# Mutating a nanobody against a glyoxalase-like protein

The target is a glyoxalase-like domain-containing protein from Actinomycetes: MATPWTLGCDAQDPQRQATFWAAALGYVREPGFEEPDAASIVDPDGVGPAIGWLRVPEAKSAKNRIHLDIRVAGEPPWDWPVRAGLIRAKVEQLRGLGASTVREEAYTDEEGRSILGHVVMQDPEGNEFCVA

The starting binder is a nanobody: QVQLVESGGGLVQPGGSLRLSCAASGSIRYWNSMGWYRQAPGEQRESVASMGMDGSTNYADSVKGRFTISRDNAKNTVALQMNSLKPEDTAVYYCHALRQFIGFRKEYWGQGTQVTVSS

Modelled complex:
């Protein structure tokens, strides 16, 4: 049996980060958790781990060592053009919520063609994550 | 802000029973611990019973076998069933909760409810 876990994060603006990530993941704000210097989001289905932010004064200064991979294109085998469409649609949604694109990474398919692999993005506070 | 409100205290004869209830303003399923403390005049506040997120319970030796803690996540309540009450159980009983993740840690306390056991 696996040990239960949650993800804890630092943020200059925990409320902004919680709002962004709730939308990104389909999570909701933890009911009744209303603290000025912290925020918490939970999986409404109770499956995934909770995520929280604690307010800190310092901004991000280096690439984060842990980042999330948001998986939106299901499981292999993939129809690569369909997969790319799902990824790009999510990227556009997240850009509308305050994320920015850092780069696209390409993979090579079975025929040697270049295809979209994943997109590296930054959240509103500059924390790197991937959409795949 | 989380608010905890106790009810169910009162005057009872030795050997009697009372059921305390604590209503919470937030969803208690995410809290790391909920429980009850008590304080008699001139004494330190002491833990009586607690329940963790996984449903595990812990009881003070002085109440084990007589008191039962339970919770109802749908109603956001925690209860303490107190049986076989003794005069030494006389105290103000406080609902307590702990919410903790990463570097955030906060304890919440109710205002207390008086339990008096006397003949």
């Amino acid at each position: 049996m696996a040990t239960p876990w949650t993800l804890g994060c630092d943020a200059q603006d925990p409320q902004r980060q919680a709002t962004f990530w709730a939308a990104a993941l389909g999570y909701v704000r933890e009911p009744g958790f209303e603290e000025p210097d912290a925020a918490s989001i939970v999986d409404p289905d109770g499956v995934g781990p909770a995520i929280g932010w604690l307010r800190v004064p310092e901004a991000k200064s280096a690439k984060n060592r842990i980042h999330l991979d948001i998986r939106v294109a299901g499981e292999p085998p993939w129809d690569w053009p369909v997969r790319a469409g799902l990824i790009r649609a999510k990227v556009e949604q997240l850009r509308g919520l305050g994320a920015s694109t850092v780069r696209e990474e390409a993979y090579t398919d079975e025929e040697g063609r270049s295809i979209l692999g994943h997109v590296v993005m930054q959240d509103p506070e500059g924390n790197e994550f991937c959409v795949a | 802000q989380v608010q905890l409100v106790e009810s169910g205290g009162g005057l009872v004869q030795p050997g009697g029973s009372l059921r305390l209830s604590c209503a919470a303003s937030g969803s208690i399923r995410y809290w790391n611990s909920m429980g009850w403390y008590r304080q008699a005049p001139g004494e330190q506040r002491e833990s009586v019973a607690s329940m963790g997120m996984d449903g595990s319970t812990n009881y003070a030796d002085s109440v084990k076998g007589r008191f039962t803690i339970s919770r109802d996540n749908a109603k956001n309540t925690v209860a303490l069933q107190m049986n076989s009450l003794k005069p030494e159980d006389t105290a103000v009983y406080y609902c307590h909760a702990l919410r903790q993740f990463i570097g955030f840690r906060k304890e919440y306390w109710g205002q207390g409810t008086q339990v008096t056991v006397s003949s």

The site combines target strands around Gly8 and Gly52 to Leu54 with a loop where Phe33 lies between the acidic Glu30 and Glu35. The nanobody meets it through its CDR1 and CDR3 loops. Numbering is sequential along each chain, with no antibody scheme.

All structures and outcomes here are computed, so they are plausible predictions that no measurement has confirmed. Each mutant is built on, and compared with, the best design so far, called the incumbent.

1. Asparagine in place of Gly103, in CDR3, leaves the calculation indifferent. Both residues only graze the target's Leu54. New contacts elsewhere, including binder Phe101 against target Trp53, bring no clear advantage, so glycine stays.

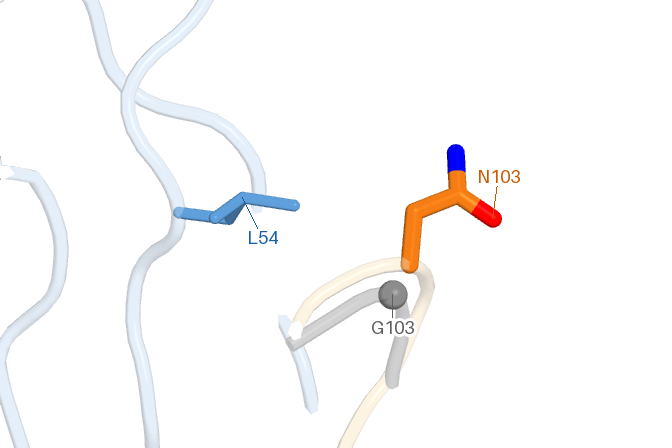
Asparagine in place of Gly103 near target Leu54, with the old side chain gray, the new one orange and target residues blue. Dashes in these pictures mark polar contacts in a single prediction; the text goes by what most predictions agree on, which may be fewer bonds.

2. Proline in place of Arg29, in CDR1, is disfavored by the calculation and dropped. Arginine only brushes the target's Gly46, yet the mutant cannot be placed reliably on the target. Proline's constrained backbone may distort the loop.

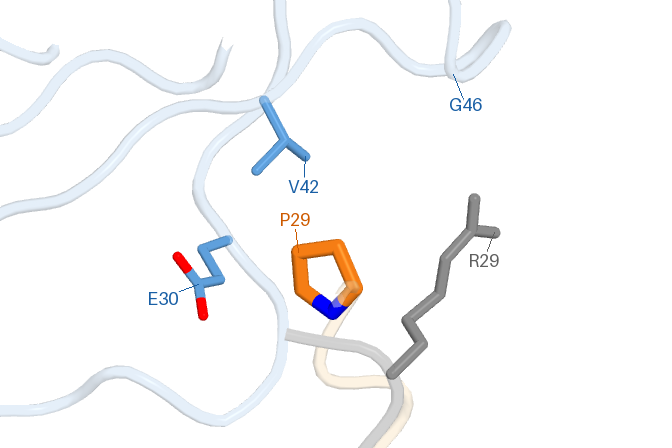
Proline in place of Arg29, with target Glu30, Val42 and Gly46.

3. With leucine in place of Ser27, in CDR1, the result is about even. Serine rests on the target's Pro31 and hydrogen-bonds to it, backbone to backbone. Leucine instead makes a backbone hydrogen bond to target Glu30 and lies against Glu30, Pro31 and Val42. Losses elsewhere, including binder Ile102's contact with target Leu54, may offset this. The starting design remains the incumbent.

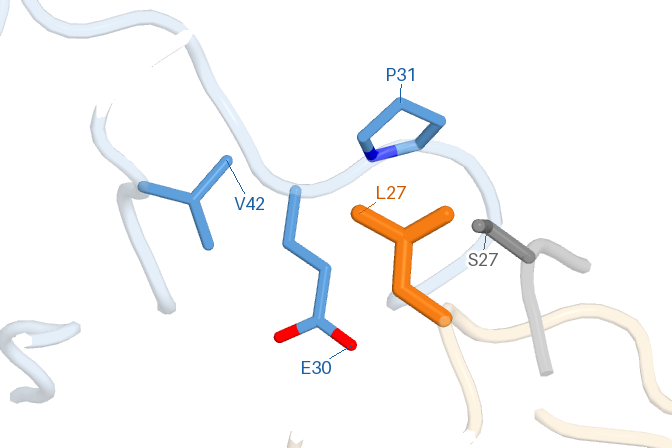
Leucine in place of Ser27, with target Glu30, Pro31 and Val42.

4. Glycine in place of Ile102, in CDR3, is favored and gives a new incumbent. Isoleucine sits against the target's Gly8, Trp53 and Leu54, while glycine scarcely reaches Gly8, so local packing does not explain the gain. The binder may settle differently: its Arg29 now hydrogen-bonds to the backbone of target Gly46, and its Tyr30 meets target Ala50.

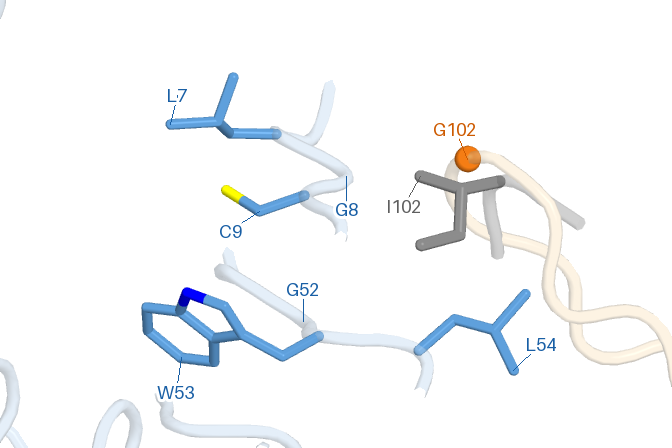
Glycine in place of Ile102, with target Gly8, Trp53 and Leu54.

5. Leucine in place of Ser27, now alongside Gly102, is favored by the calculation and kept. In this background serine only skims the target's Glu30 and Pro31. Leucine covers both, reaches Val42 and makes the backbone hydrogen bond to Glu30, while binder Arg99 regains contact with target Phe33. A mutation's value can depend on a residue in another loop.

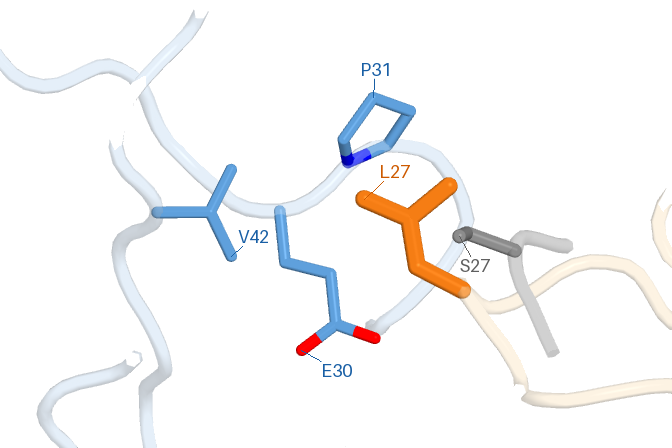
Leucine in place of Ser27, beside target Glu30, Pro31 and Val42.

6. Leucine in place of Tyr30, in CDR1, is favored and joins the incumbent. Tyrosine contacts the target's Val42 and Ala50, and leucine keeps only Ala50. Binder Ser25 gains packing against target Gly32, while binder Arg29 loses its hydrogen bond. The smaller hydrophobic side chain may let CDR1 sit more comfortably.

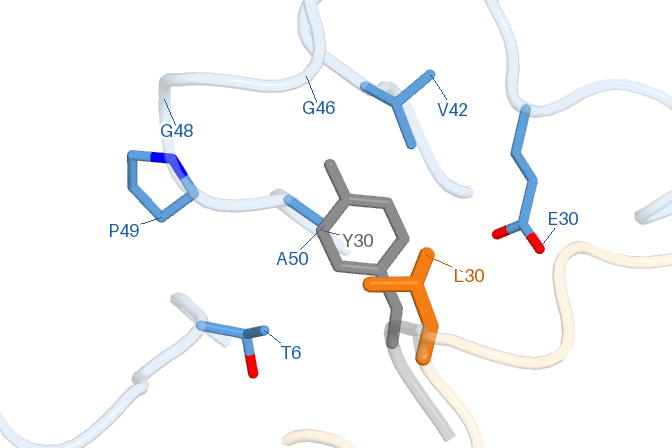
Leucine in place of Tyr30, with target Glu30, Val42 and Ala50.

7. Alanine in place of both Gly26, in CDR1, and Gly102 is disfavored, so both glycines stay. The alanines turn glancing contacts into packing against the target's Phe33 and Gly8, respectively. However, the binder's framework loses hydrogen bonds from Gln1 to target Glu34 and from Ser25 to target Gly32. Neither mutation can be blamed alone.

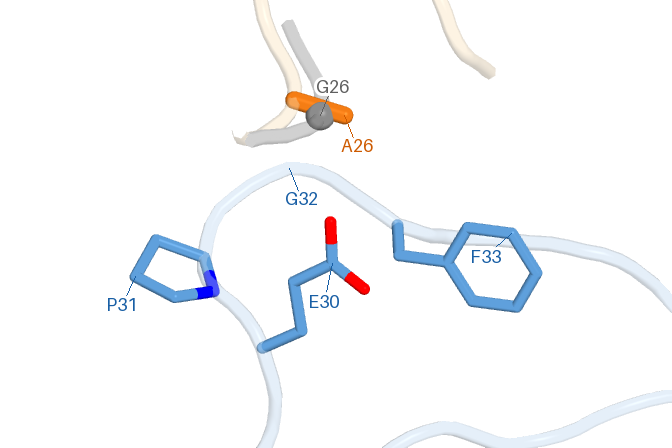
Alanine in place of Gly26, with target Glu30 through Phe33.

8. Glycine in place of Leu30, with asparagine in place of Tyr108 in CDR3, is strongly disfavored and discarded. Leucine rests on the target's Ala50, and tyrosine both lies against and hydrogen-bonds to target Glu35. Neither replacement holds a steady contact, and binder Val2 also leaves target Phe33. Shortening either side chain could account for the decline.

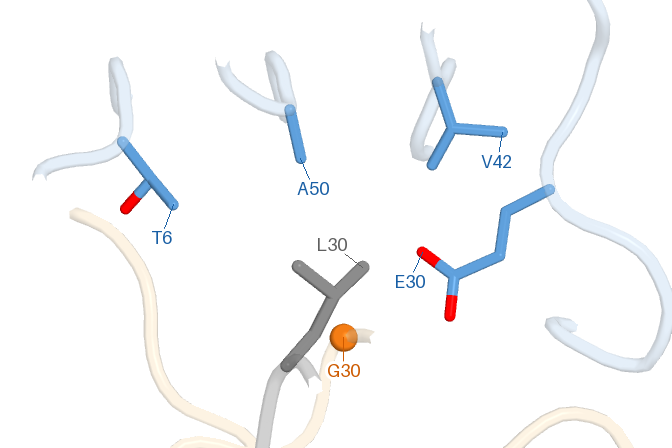
Glycine in place of Leu30, with target Glu30, Val42 and Ala50.

9. Asparagine in place of Gly26, with tyrosine in place of Lys106 in CDR3, is heavily disfavored, and the incumbent stands. Asparagine settles against the target's Gly32. Tyrosine contacts target Phe33, Glu35 and Ala38 but cannot reproduce lysine's salt bridge to Glu35. Losing a positive charge beside an acidic loop is a plausible cost, though binder Val2 and Ser25 lose contacts too, and the mutations' effects cannot be separated.

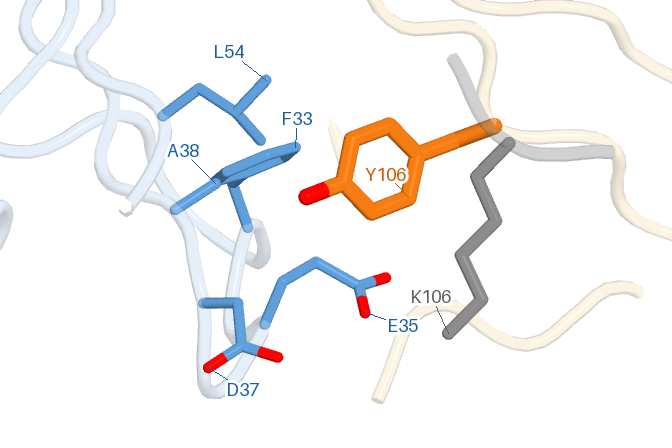
Tyrosine in place of Lys106, with target Phe33, Glu35 and Ala38.

10. Glutamine in place of Gly102, with leucine in place of Tyr108, is strongly disfavored by the calculation, and neither is kept. Glutamine reaches much further than glycine, hydrogen-bonding to the target's Asp10 and the backbone of Cys9. Leucine gives up tyrosine's hold on target Glu35, and the binder's N-terminal contacts rearrange. Both mutants lacking Tyr108 fare badly, which suggests it matters, although neither isolates it.

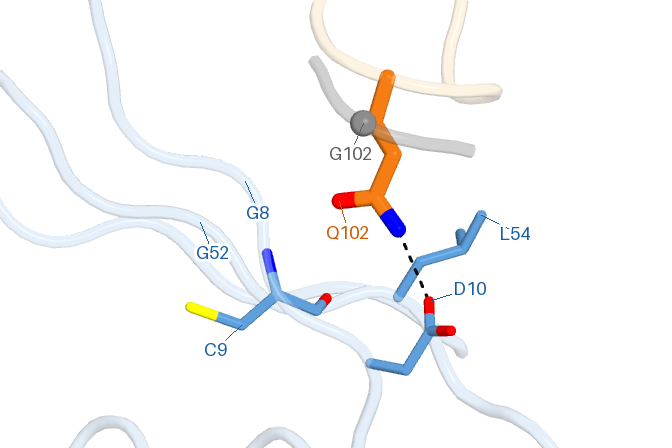
Glutamine in place of Gly102, with target Gly8, Cys9 and Asp10.

11. Threonine in place of Gly26, with arginine in place of Gly103, comes out roughly level, leaving the incumbent unchanged. Where the glycines make little contact, threonine hydrogen-bonds to the target's Glu30 and Pro31 backbone, and arginine forms a salt bridge with target Asp10. Binder Ser25 loses its grip on target Gly32, but the contacts do not clearly explain why the additions bring no gain.

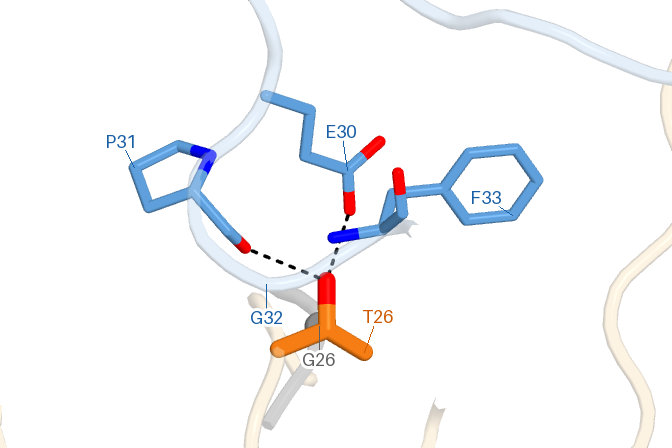
Threonine in place of Gly26, with target Glu30 through Phe33.

12. Serine in place of Gly26 is neither favored nor disfavored, and glycine stays. Serine leans on the target's Gly32 and Phe33, which glycine only grazes, while binder Ser25 loses its packing and hydrogen bond with Gly32. This looks like an even trade.

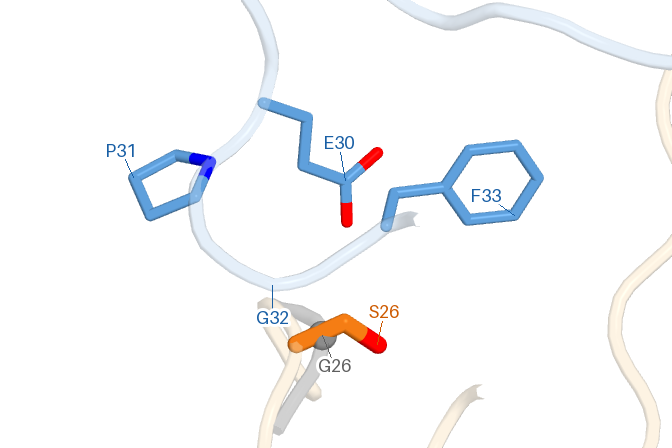
Serine in place of Gly26, with target Glu30 through Phe33.

13. Tyrosine in place of Gly26 is sharply disfavored and set aside. Like serine, it contacts the target's Gly32 and Phe33 and costs binder Ser25 its hydrogen bond. It also breaks binder Gln1's bond to target Glu34 and binder Val2's contact with Phe33. The bulky ring probably crowds out the nanobody's N-terminus.

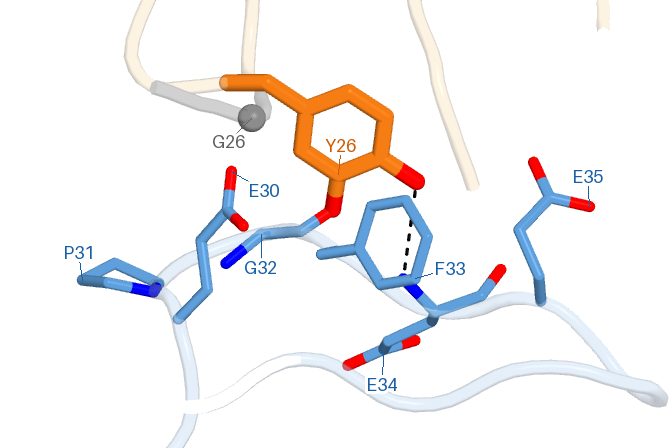
Tyrosine in place of Gly26, with target Glu30 through Glu35.

14. Valine in place of Phe104, in CDR3, is strongly disfavored, so phenylalanine remains. The ring spans the target's Phe33, Glu35, Ala38 and Leu54, whereas valine reaches only Leu54. It seems too short to bridge loop and strands, and new contacts between binder Val2 and target Glu35 do not compensate.

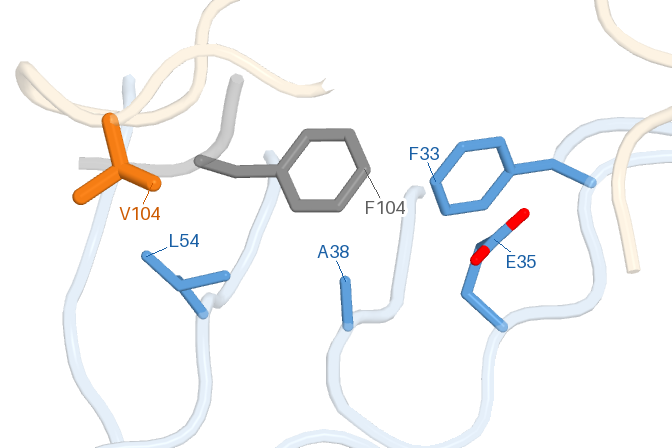
Valine in place of Phe104, with target Phe33, Glu35, Ala38 and Leu54.

15. Asparagine in place of Gly103, with arginine in place of Lys106, is favored by the calculation, and both are kept. Where glycine skims the target's Leu54, asparagine hydrogen-bonds to target Asp10, a bond absent in mutant 1. Arginine retains lysine's salt bridge to target Glu35 and adds one to Asp37. Its broad charged group plausibly suits these neighboring acids, but the credit belongs to the pair.

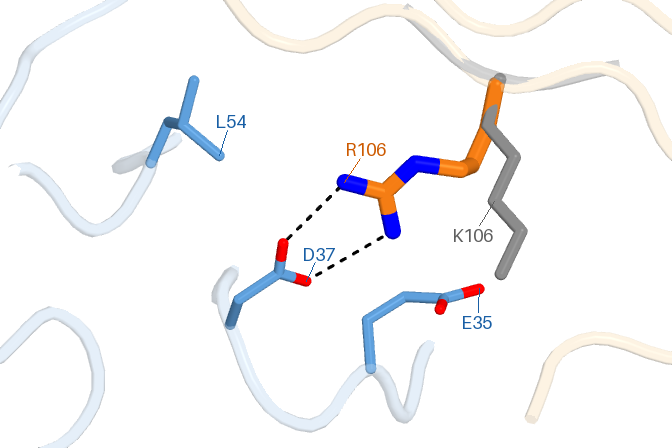
Arginine in place of Lys106, with target Glu35, Asp37 and Leu54.

The best design overall carries Leu27, Leu30, Gly102, Asn103 and Arg106. It is strongly favored over the start, and its interface is predicted with confidence: QVQLVESGGGLVQPGGSLRLSCAASGLIRLWNSMGWYRQAPGEQRESVASMGMDGSTNYADSVKGRFTISRDNAKNTVALQMNSLKPEDTAVYYCHALRQFGNFRREYWGQGTQVTVSS

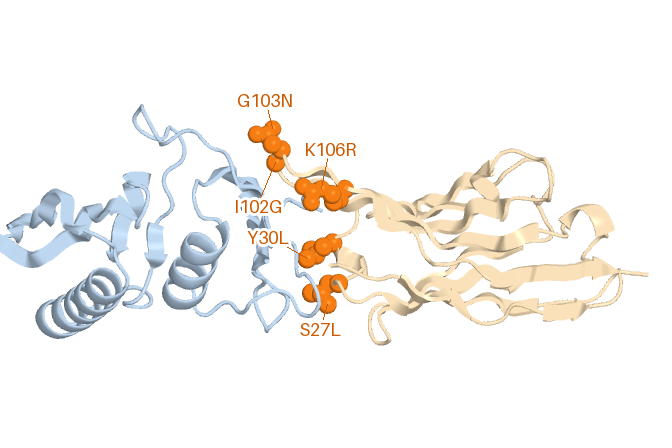
The final complex, with the target pale blue, the binder pale orange and side chains that differ from the start as orange spheres.

Against this target, the predictions favor an aromatic center bordered by positive charge. Binder Phe101 and Phe104 both meet the target's Phe33 and nearby strands, with direct evidence for the large ring at 104. Binder Arg99 pairs with target Glu30, and binder Arg106 with Glu35 and Asp37. The binder's Tyr108 and Asn103 add hydrogen bonds to target Glu35 and Asp10, respectively. With glycine at binder position 102, leucines are favored at 27 and 30, where they cover the target's nonpolar Pro31, Val42 and Ala50.

The predictions also favor a small residue at binder position 26, apparently leaving room for Gln1 and Val2 to reach the target loop. They argue against tyrosine there, proline at 29 and valine at 104. Less certainly, since the evidence comes from paired mutations, they argue against giving up Tyr108 or the positive charge at 106.